# Fitting a nanobody to a bacterial DNA repair protein

A tyrosine on a helix of a bacterial methylated-DNA--protein-cysteine methyltransferase marks the site studied here. The framework, CDR2 and CDR3 of the starting nanobody all meet at this one target residue.

Target sequence: MSQLCYDIFDSPIGILTIVADTDALCRVMLPSNDHTTKEHECWHYAPSTTLLKQARTQLLDYLHGELHTFSLPLRPQGTPFQCAVWKALAHISFGQTWSYAKLAAHIGRPSASRAVGAANARNPLPIVLPCHRVIGSNGALTGFNGGLHIKRSLLYLEGTKPTHTCKTIMTS

Starting nanobody: QLQLVESGGGLVQAGGSMRLSCAASGSISTEAIGWHRQAPGKQRELVAAIFGSRTYYDDSVKGRFTISRDNTKNTVYLQMNSLKVEDTAVYYCARYSLALGEADYWGQGTQVTVSS

The two are predicted to dock like this:
Amino acid sequence: MSQLCYDIFDSPIGILTIVADTDALCRVMLPSNDHTTKEHECWHYAPSTTLLKQARTQLLDYLHGELHTFSLPLRPQGTPFQCAVWKALAHISFGQTWSYAKLAAHIGRPSASRAVGAANARNPLPIVLPCHRVIGSNGALTGFNGGLHIKRSLLYLEGTKPTHTCKTIMTS
Amino acid sequence: QLQLVESGGGLVQAGGSMRLSCAASGSISTEAIGWHRQAPGKQRELVAAIFGSRTYYDDSVKGRFTISRDNTKNTVYLQMNSLKVEDTAVYYCARYSLALGEADYWGQGTQVTVSS
Repeated sequence: MSQLCYDIFDSPIGILTIVADTDALCRVMLPSNDHTTKEHECWHYAPSTTLLKQARTQLLDYLHGELHTFSLPLRPQGTPFQCAVWKALAHISFGQTWSYAKLAAHIGRPSASRAVGAANARNPLPIVLPCHRVIGSNGALTGFNGGLHIKRSLLYLEGTKPTHTCKTIMTS
Repeated sequence: QLQLVESGGGLVQAGGSMRLSCAASGSISTEAIGWHRQAPGKQRELVAAIFGSRTYYDDSVKGRFTISRDNTKNTVYLQMNSLKVEDTAVYYCARYSLALGEADYWGQGTQVTVSS
């Protein structure tokens, strides 16, 4: 049974929690997630773990605008379809966006855009696997586990302008 | 309490240049700072932004405007070249809060008028 270790730290977008096994990063939990509930008798607080230190450093460098590409071993857990979607996210470069349809076509499932969107929303490694870079064909921001305000911030940080944001929310 | 004060606006002929300054009351080395503009009858729009080593430019100003930061003076600049009449607007400096997903501090604005 693999033991999971975690770290929790402040960042420019709020408190983050990161979870790793011996070899790979398994989860990134965004500020909107419940950080007081550990679902996880297996989770041990181990901020000095080499892998967790690397992940924390890269996440902070990214959120400070100093890093564009992550270099971390990853182990997202899900169905084969979900993992195919999450693996494909890594092909979306910093500062670029794809439509859900383009992502579906990329994995050889061009008719599965709705299912791809659902898998994208269940990404266990947001930011590192860039689900925030997938937007609606009209530019709408949908389907982000961490809340649309965080998705906006990540796209803003990357210099990406969504073409069709909700116009009324830009004034508040 | 961060305060942002814009300066450098005024009247300029089309094809001319102008530099706007946004002086901050505190350190901005780690802040996301942007220039926005609002033309008469139009909504405020992001023109350029700087965060870390990254810069952003709206397509309408790319190649003509340059944003830069001087951390020793806590100041962000917008160098505007090849100005056009459609660049006429009030220009605002703002800090973007990544935690809130929106700008949370605004300056009072400086008027830029480009005459033909």

Every structure described here, like every gain, loss or tie, is estimated by computation rather than measured. Residues are numbered sequentially along each chain, not by an antibody scheme, and the target's tyrosine is Y156. Each mutant carries one substitution in the nanobody and is compared with the current lead, the best design up to that point.

## CDR3 on the helix, CDR2 beside target H64

Y96->H, in CDR3, is predicted to be damaging. The nanobody's tyrosine rests against S153 and Y156 on the target helix, whereas the histidine mutant cannot be placed reliably. A smaller, more polar ring may cover this surface less well.

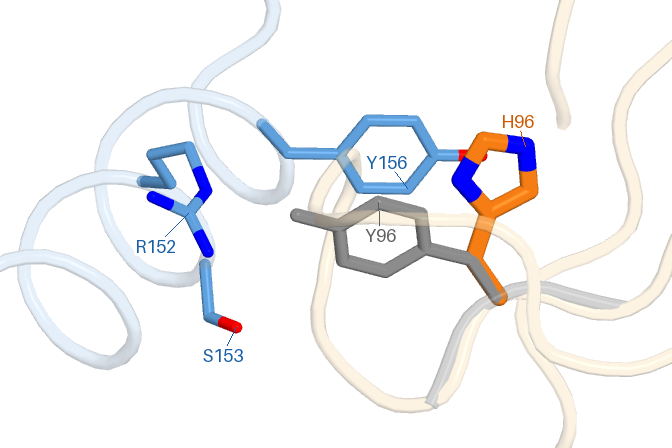
Y96->H overlaid on the lead's pose, with the old side chain gray, the new one orange, and target R152, S153 and Y156 blue. In every panel, a dashed line is a polar contact in that particular model; the text goes by what most predictions agree on, which may be fewer bonds.

G52->N, in CDR2, comes out behind in the prediction. The glycine only grazes target H64 and E66, and with asparagine no dependable binding geometry emerges. Glycine fits tight spaces and allows unusual backbone angles, and either property could matter here.

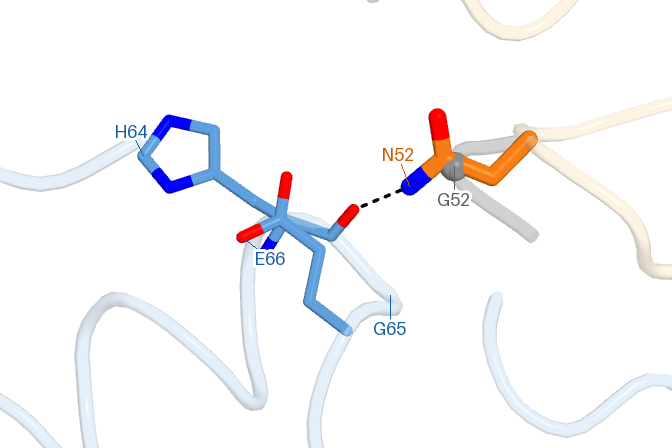
G52->N beside target H64, G65 and E66.

With Y96->P, the modelled interface deteriorates. The mutant's position on the target is uncertain, but proline has no aromatic ring to lay against target S153 and Y156. It also restricts the backbone, which may disturb the base of CDR3.

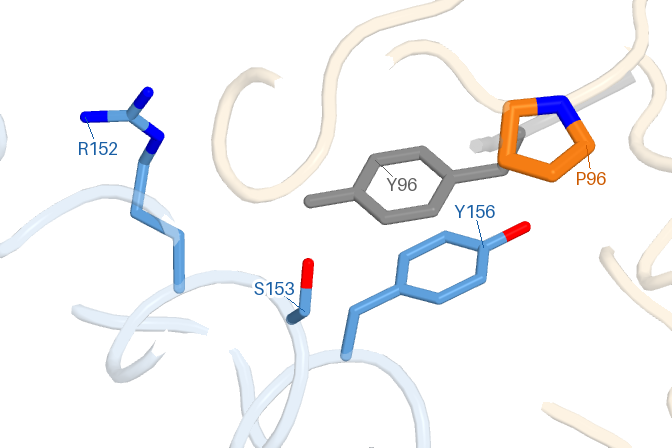
Y96->P overlaid on the lead's pose, with target R152, S153 and Y156.

L98->T, further along CDR3, is also predicted to be damaging. Leucine touches target P12 and S153, bridging a loop and the helix, while its backbone hydrogen-bonds to S153. The mutant yields no trustworthy complex, perhaps because threonine is too short and polar to make that bridge.

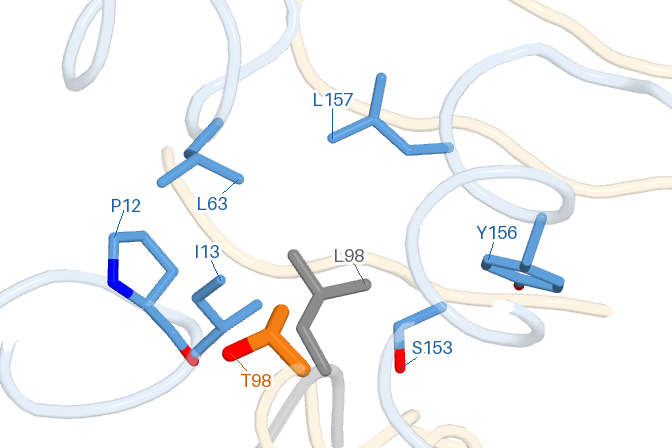
L98->T superimposed on the lead's pose, among target P12, I13, L63, S153, Y156 and L157.

F51->L, in CDR2, comes out ahead in the prediction. Phenylalanine lies against target L63, H64, G65 and L157, and leucine keeps these partners except L63. The contacts alone do not explain the gain, though a smaller hydrophobic side chain may settle in more easily. This mutant becomes the current lead.

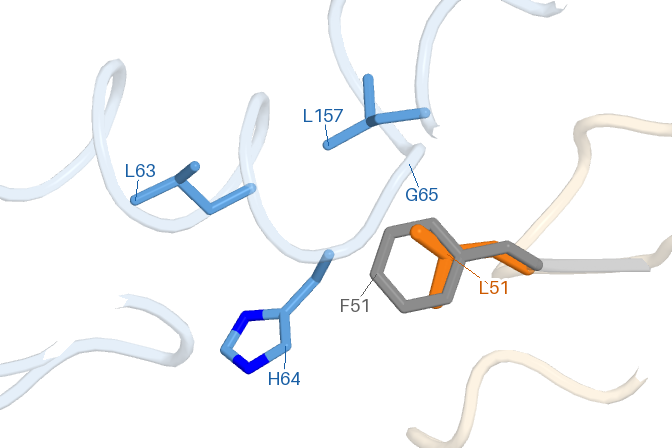
F51->L with target L63, H64, G65 and L157.

## Around the target loops at P12 and G65

A99->T, in CDR3, is predicted to be severely damaging. Alanine nestles against target I13, and its backbone hydrogen-bonds to the backbone of target P12. The threonine mutant has no convincing placement. Such a close approach of the main chains probably leaves little room for a branched side chain.

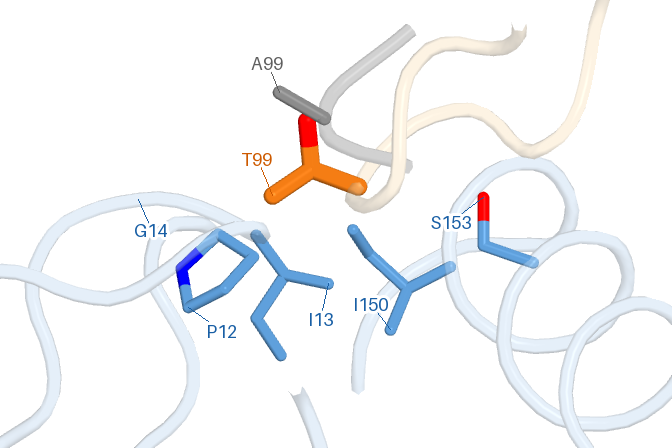
A99->T overlaid on the lead's pose, with target P12, I13, G14, I150 and S153.

Y96->F is predicted to be tolerated, leaving the design about level with the current lead. Phenylalanine preserves the packing against target S153 and Y156, and nanobody Y56 picks up a contact with target M170. Together with the histidine and proline mutants, this suggests that the six-membered aromatic ring matters more than its hydroxyl. The lead keeps tyrosine.

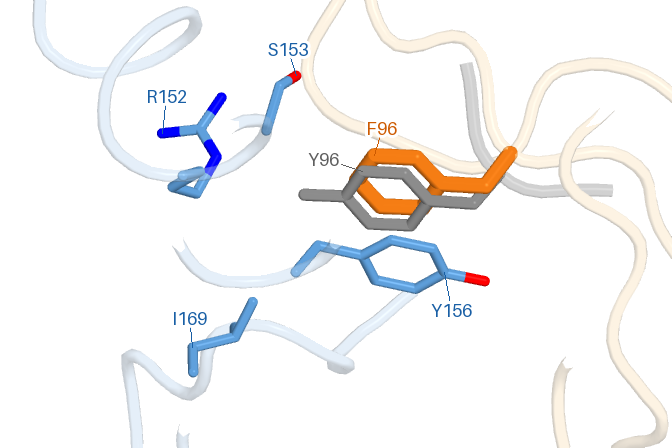
Y96->F with target R152, S153, Y156 and I169.

G52->L falls far behind in the prediction. In the current lead, glycine brushes target H64, G65 and E66, and with leucine the complex is poorly defined. The added bulk may crowd this stretch of the target or distort the CDR2 turn.

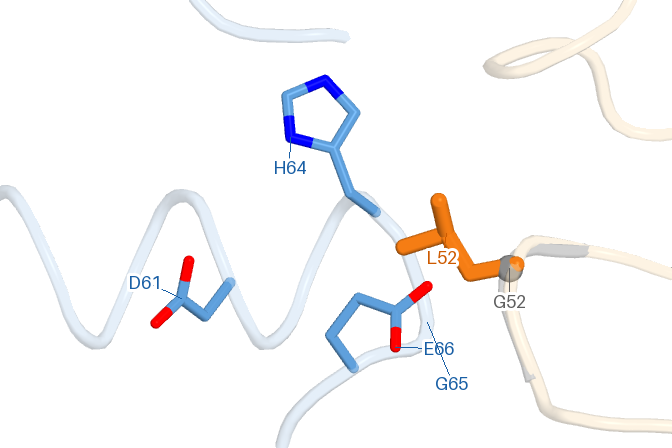
G52->L superimposed on the lead's pose, near target D61, H64, G65 and E66.

With G52->E, the modelled interface deteriorates sharply, and again no reliable arrangement replaces the glycine's light contacts. Glutamate might be repelled by target E66, but charge cannot account for asparagine and leucine. The simpler inference is that this position needs glycine's small size or backbone freedom.

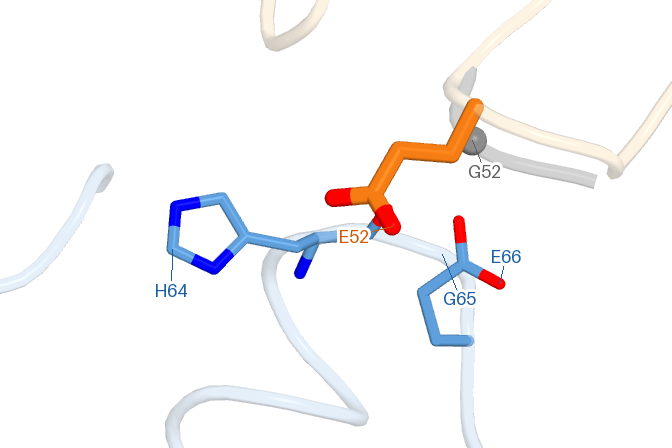
G52->E overlaid on the lead's pose, near target H64, G65 and E66.

## The flanks of CDR3 and neighbouring CDR1

A103->Y, in CDR3, is predicted to be highly advantageous. Alanine makes no lasting contact with the target, whereas tyrosine both packs against target Y156 and hydrogen-bonds to it. A long aromatic side chain with a polar tip suits a partner of the same kind, which plausibly explains the gain.

Other contacts shift as well. Nanobody R54 gains a hydrogen bond to the backbone of target L157, and nanobody Y56 trades target G159 for K161. Framework L46 loses touch with target Y156, and the backbone of nanobody G101 gives up a hydrogen bond to target S153. Y103 joins L51 in the current lead.

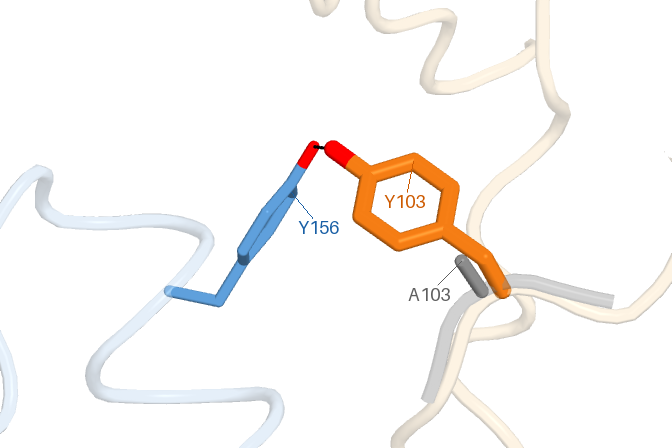
A103->Y beside target Y156.

S97->M, also in CDR3, comes out far behind in the prediction. Serine only skims target S153, and the methionine mutant cannot be positioned with confidence. So faint a contact does not explain the loss, but a long side chain might upset the shape of the loop itself.

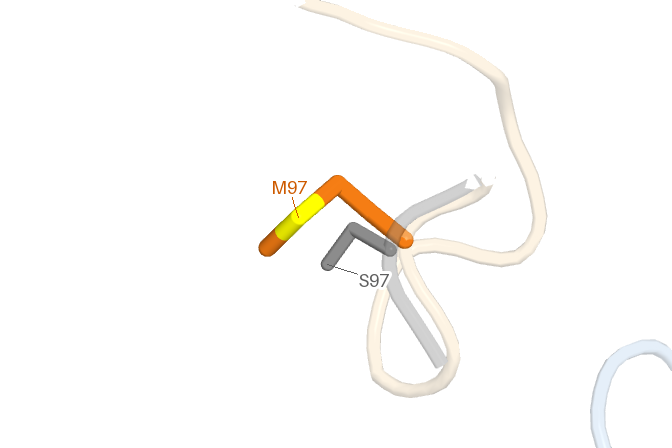
S97->M overlaid on the lead's pose, with no target residue near enough to be drawn.

T30->G, in CDR1, is predicted to be damaging. Threonine leans on target H64, which glycine hardly reaches, and nanobody S53 also loses its hydrogen bond to the backbone of target G65. The threonine side chain may help steady this edge of the interface, and it stays in the lead.

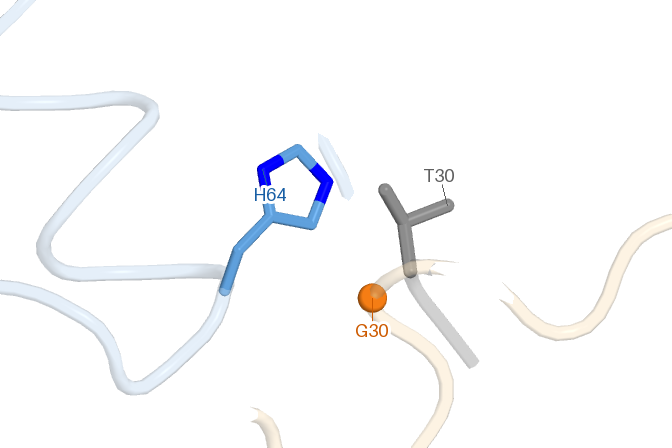
T30->G beside target H64.

With A32->F, also in CDR1, the modelled interface improves. Alanine makes only a glancing contact with target Y156, while phenylalanine presses against both Y156 and L157, apparently filling spare room with nonpolar surface. Framework L46 regains its contact with target Y156. Nanobody Y56 leaves target K161 to rest on target L157 and hydrogen-bond to its backbone. F32 is carried forward with L51 and Y103.

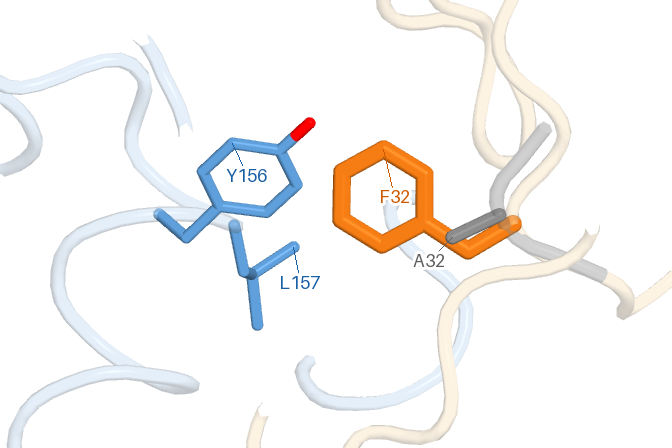
A32->F with target Y156 and L157.

## The tip of CDR3

L98->Q is predicted to be strongly damaging. In the current lead, leucine sits among target P12, S153 and L157, with its backbone hydrogen-bonded to S153. The glutamine mutant finds no well-defined position. Since both the shorter threonine and the longer glutamine fall behind, the likely requirement is hydrophobic character as well as reach.

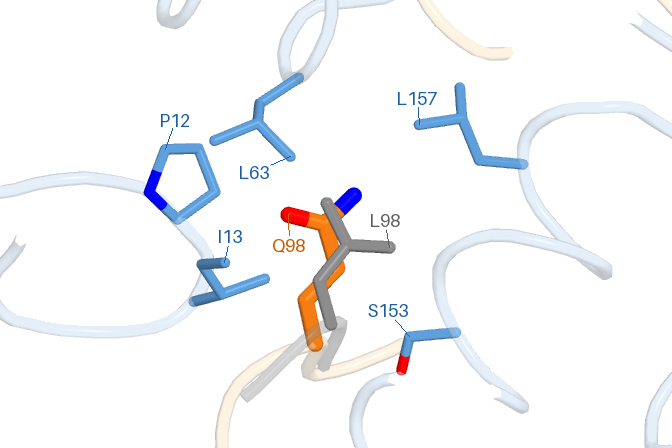
L98->Q superimposed on the lead's pose, among target P12, I13, L63, S153 and L157.

G101->V comes out behind in the prediction. Glycine's backbone hydrogen bond to target R152 gives way to valine packing against target H149 and R152, and nanobody L98 adds a contact with target I13. However, nanobody L46 and Y56 lose their packing against target Y156 and L157 respectively, and nanobody S53 loses a hydrogen bond to target E66. The new packing seems not to repay these losses, so glycine stays.

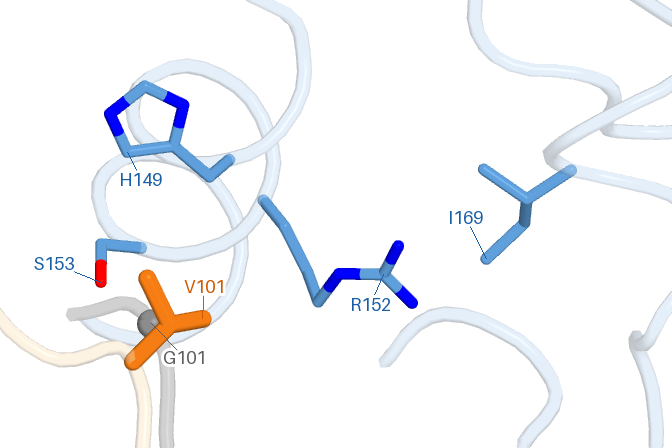
G101->V with target H149, R152, S153 and I169.

## The whole interface

The best design combines A32->F + F51->L + A103->Y and comes out far ahead of the starting nanobody in the prediction, with a confidently modelled interface.

Final nanobody: QLQLVESGGGLVQAGGSMRLSCAASGSISTEFIGWHRQAPGKQRELVAAILGSRTYYDDSVKGRFTISRDNTKNTVYLQMNSLKVEDTAVYYCARYSLALGEYDYWGQGTQVTVSS

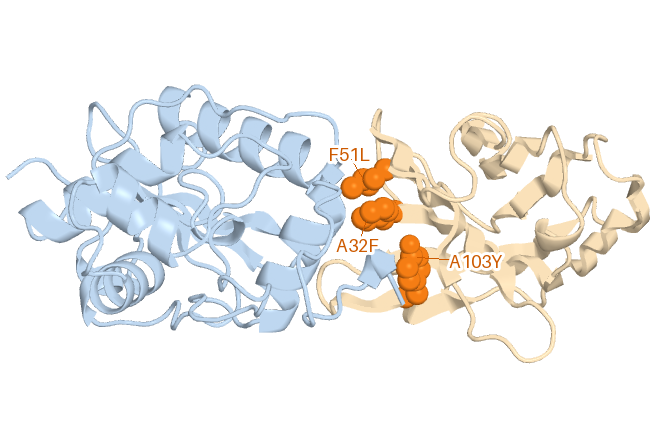
The final complex, with the target pale blue, the nanobody pale orange, and the side chains that differ from the start as orange spheres.

Against this target, the predictions favor surrounding Y156 and L157 with aromatic and hydrophobic side chains. On the nanobody, that means tyrosine at 103 for packing and hydrogen bonding, phenylalanine at 32, and tyrosine or phenylalanine at 96. Leucine is preferred to phenylalanine at 51, and leucine at 98 links the target's helix to its P12 loop.

Around that core, they favor small residues that let the backbone come close. In the final model, nanobody G52, A99 and G101 make main-chain hydrogen bonds to target H64, P12 and R152 respectively. Threonine is preferred to glycine at 30, where it rests on target H64. Nanobody S53, R54 and Y56 add hydrogen bonds, and D59 forms a salt bridge with target K161, although no mutant tests these positions.

The predictions argue against larger side chains at nanobody positions 52, 97, 99 and 101, polar replacements at 98, and histidine or proline at 96. They favor added bulk where a ring can reach target Y156, and compact residues where the nanobody's backbone already meets the target.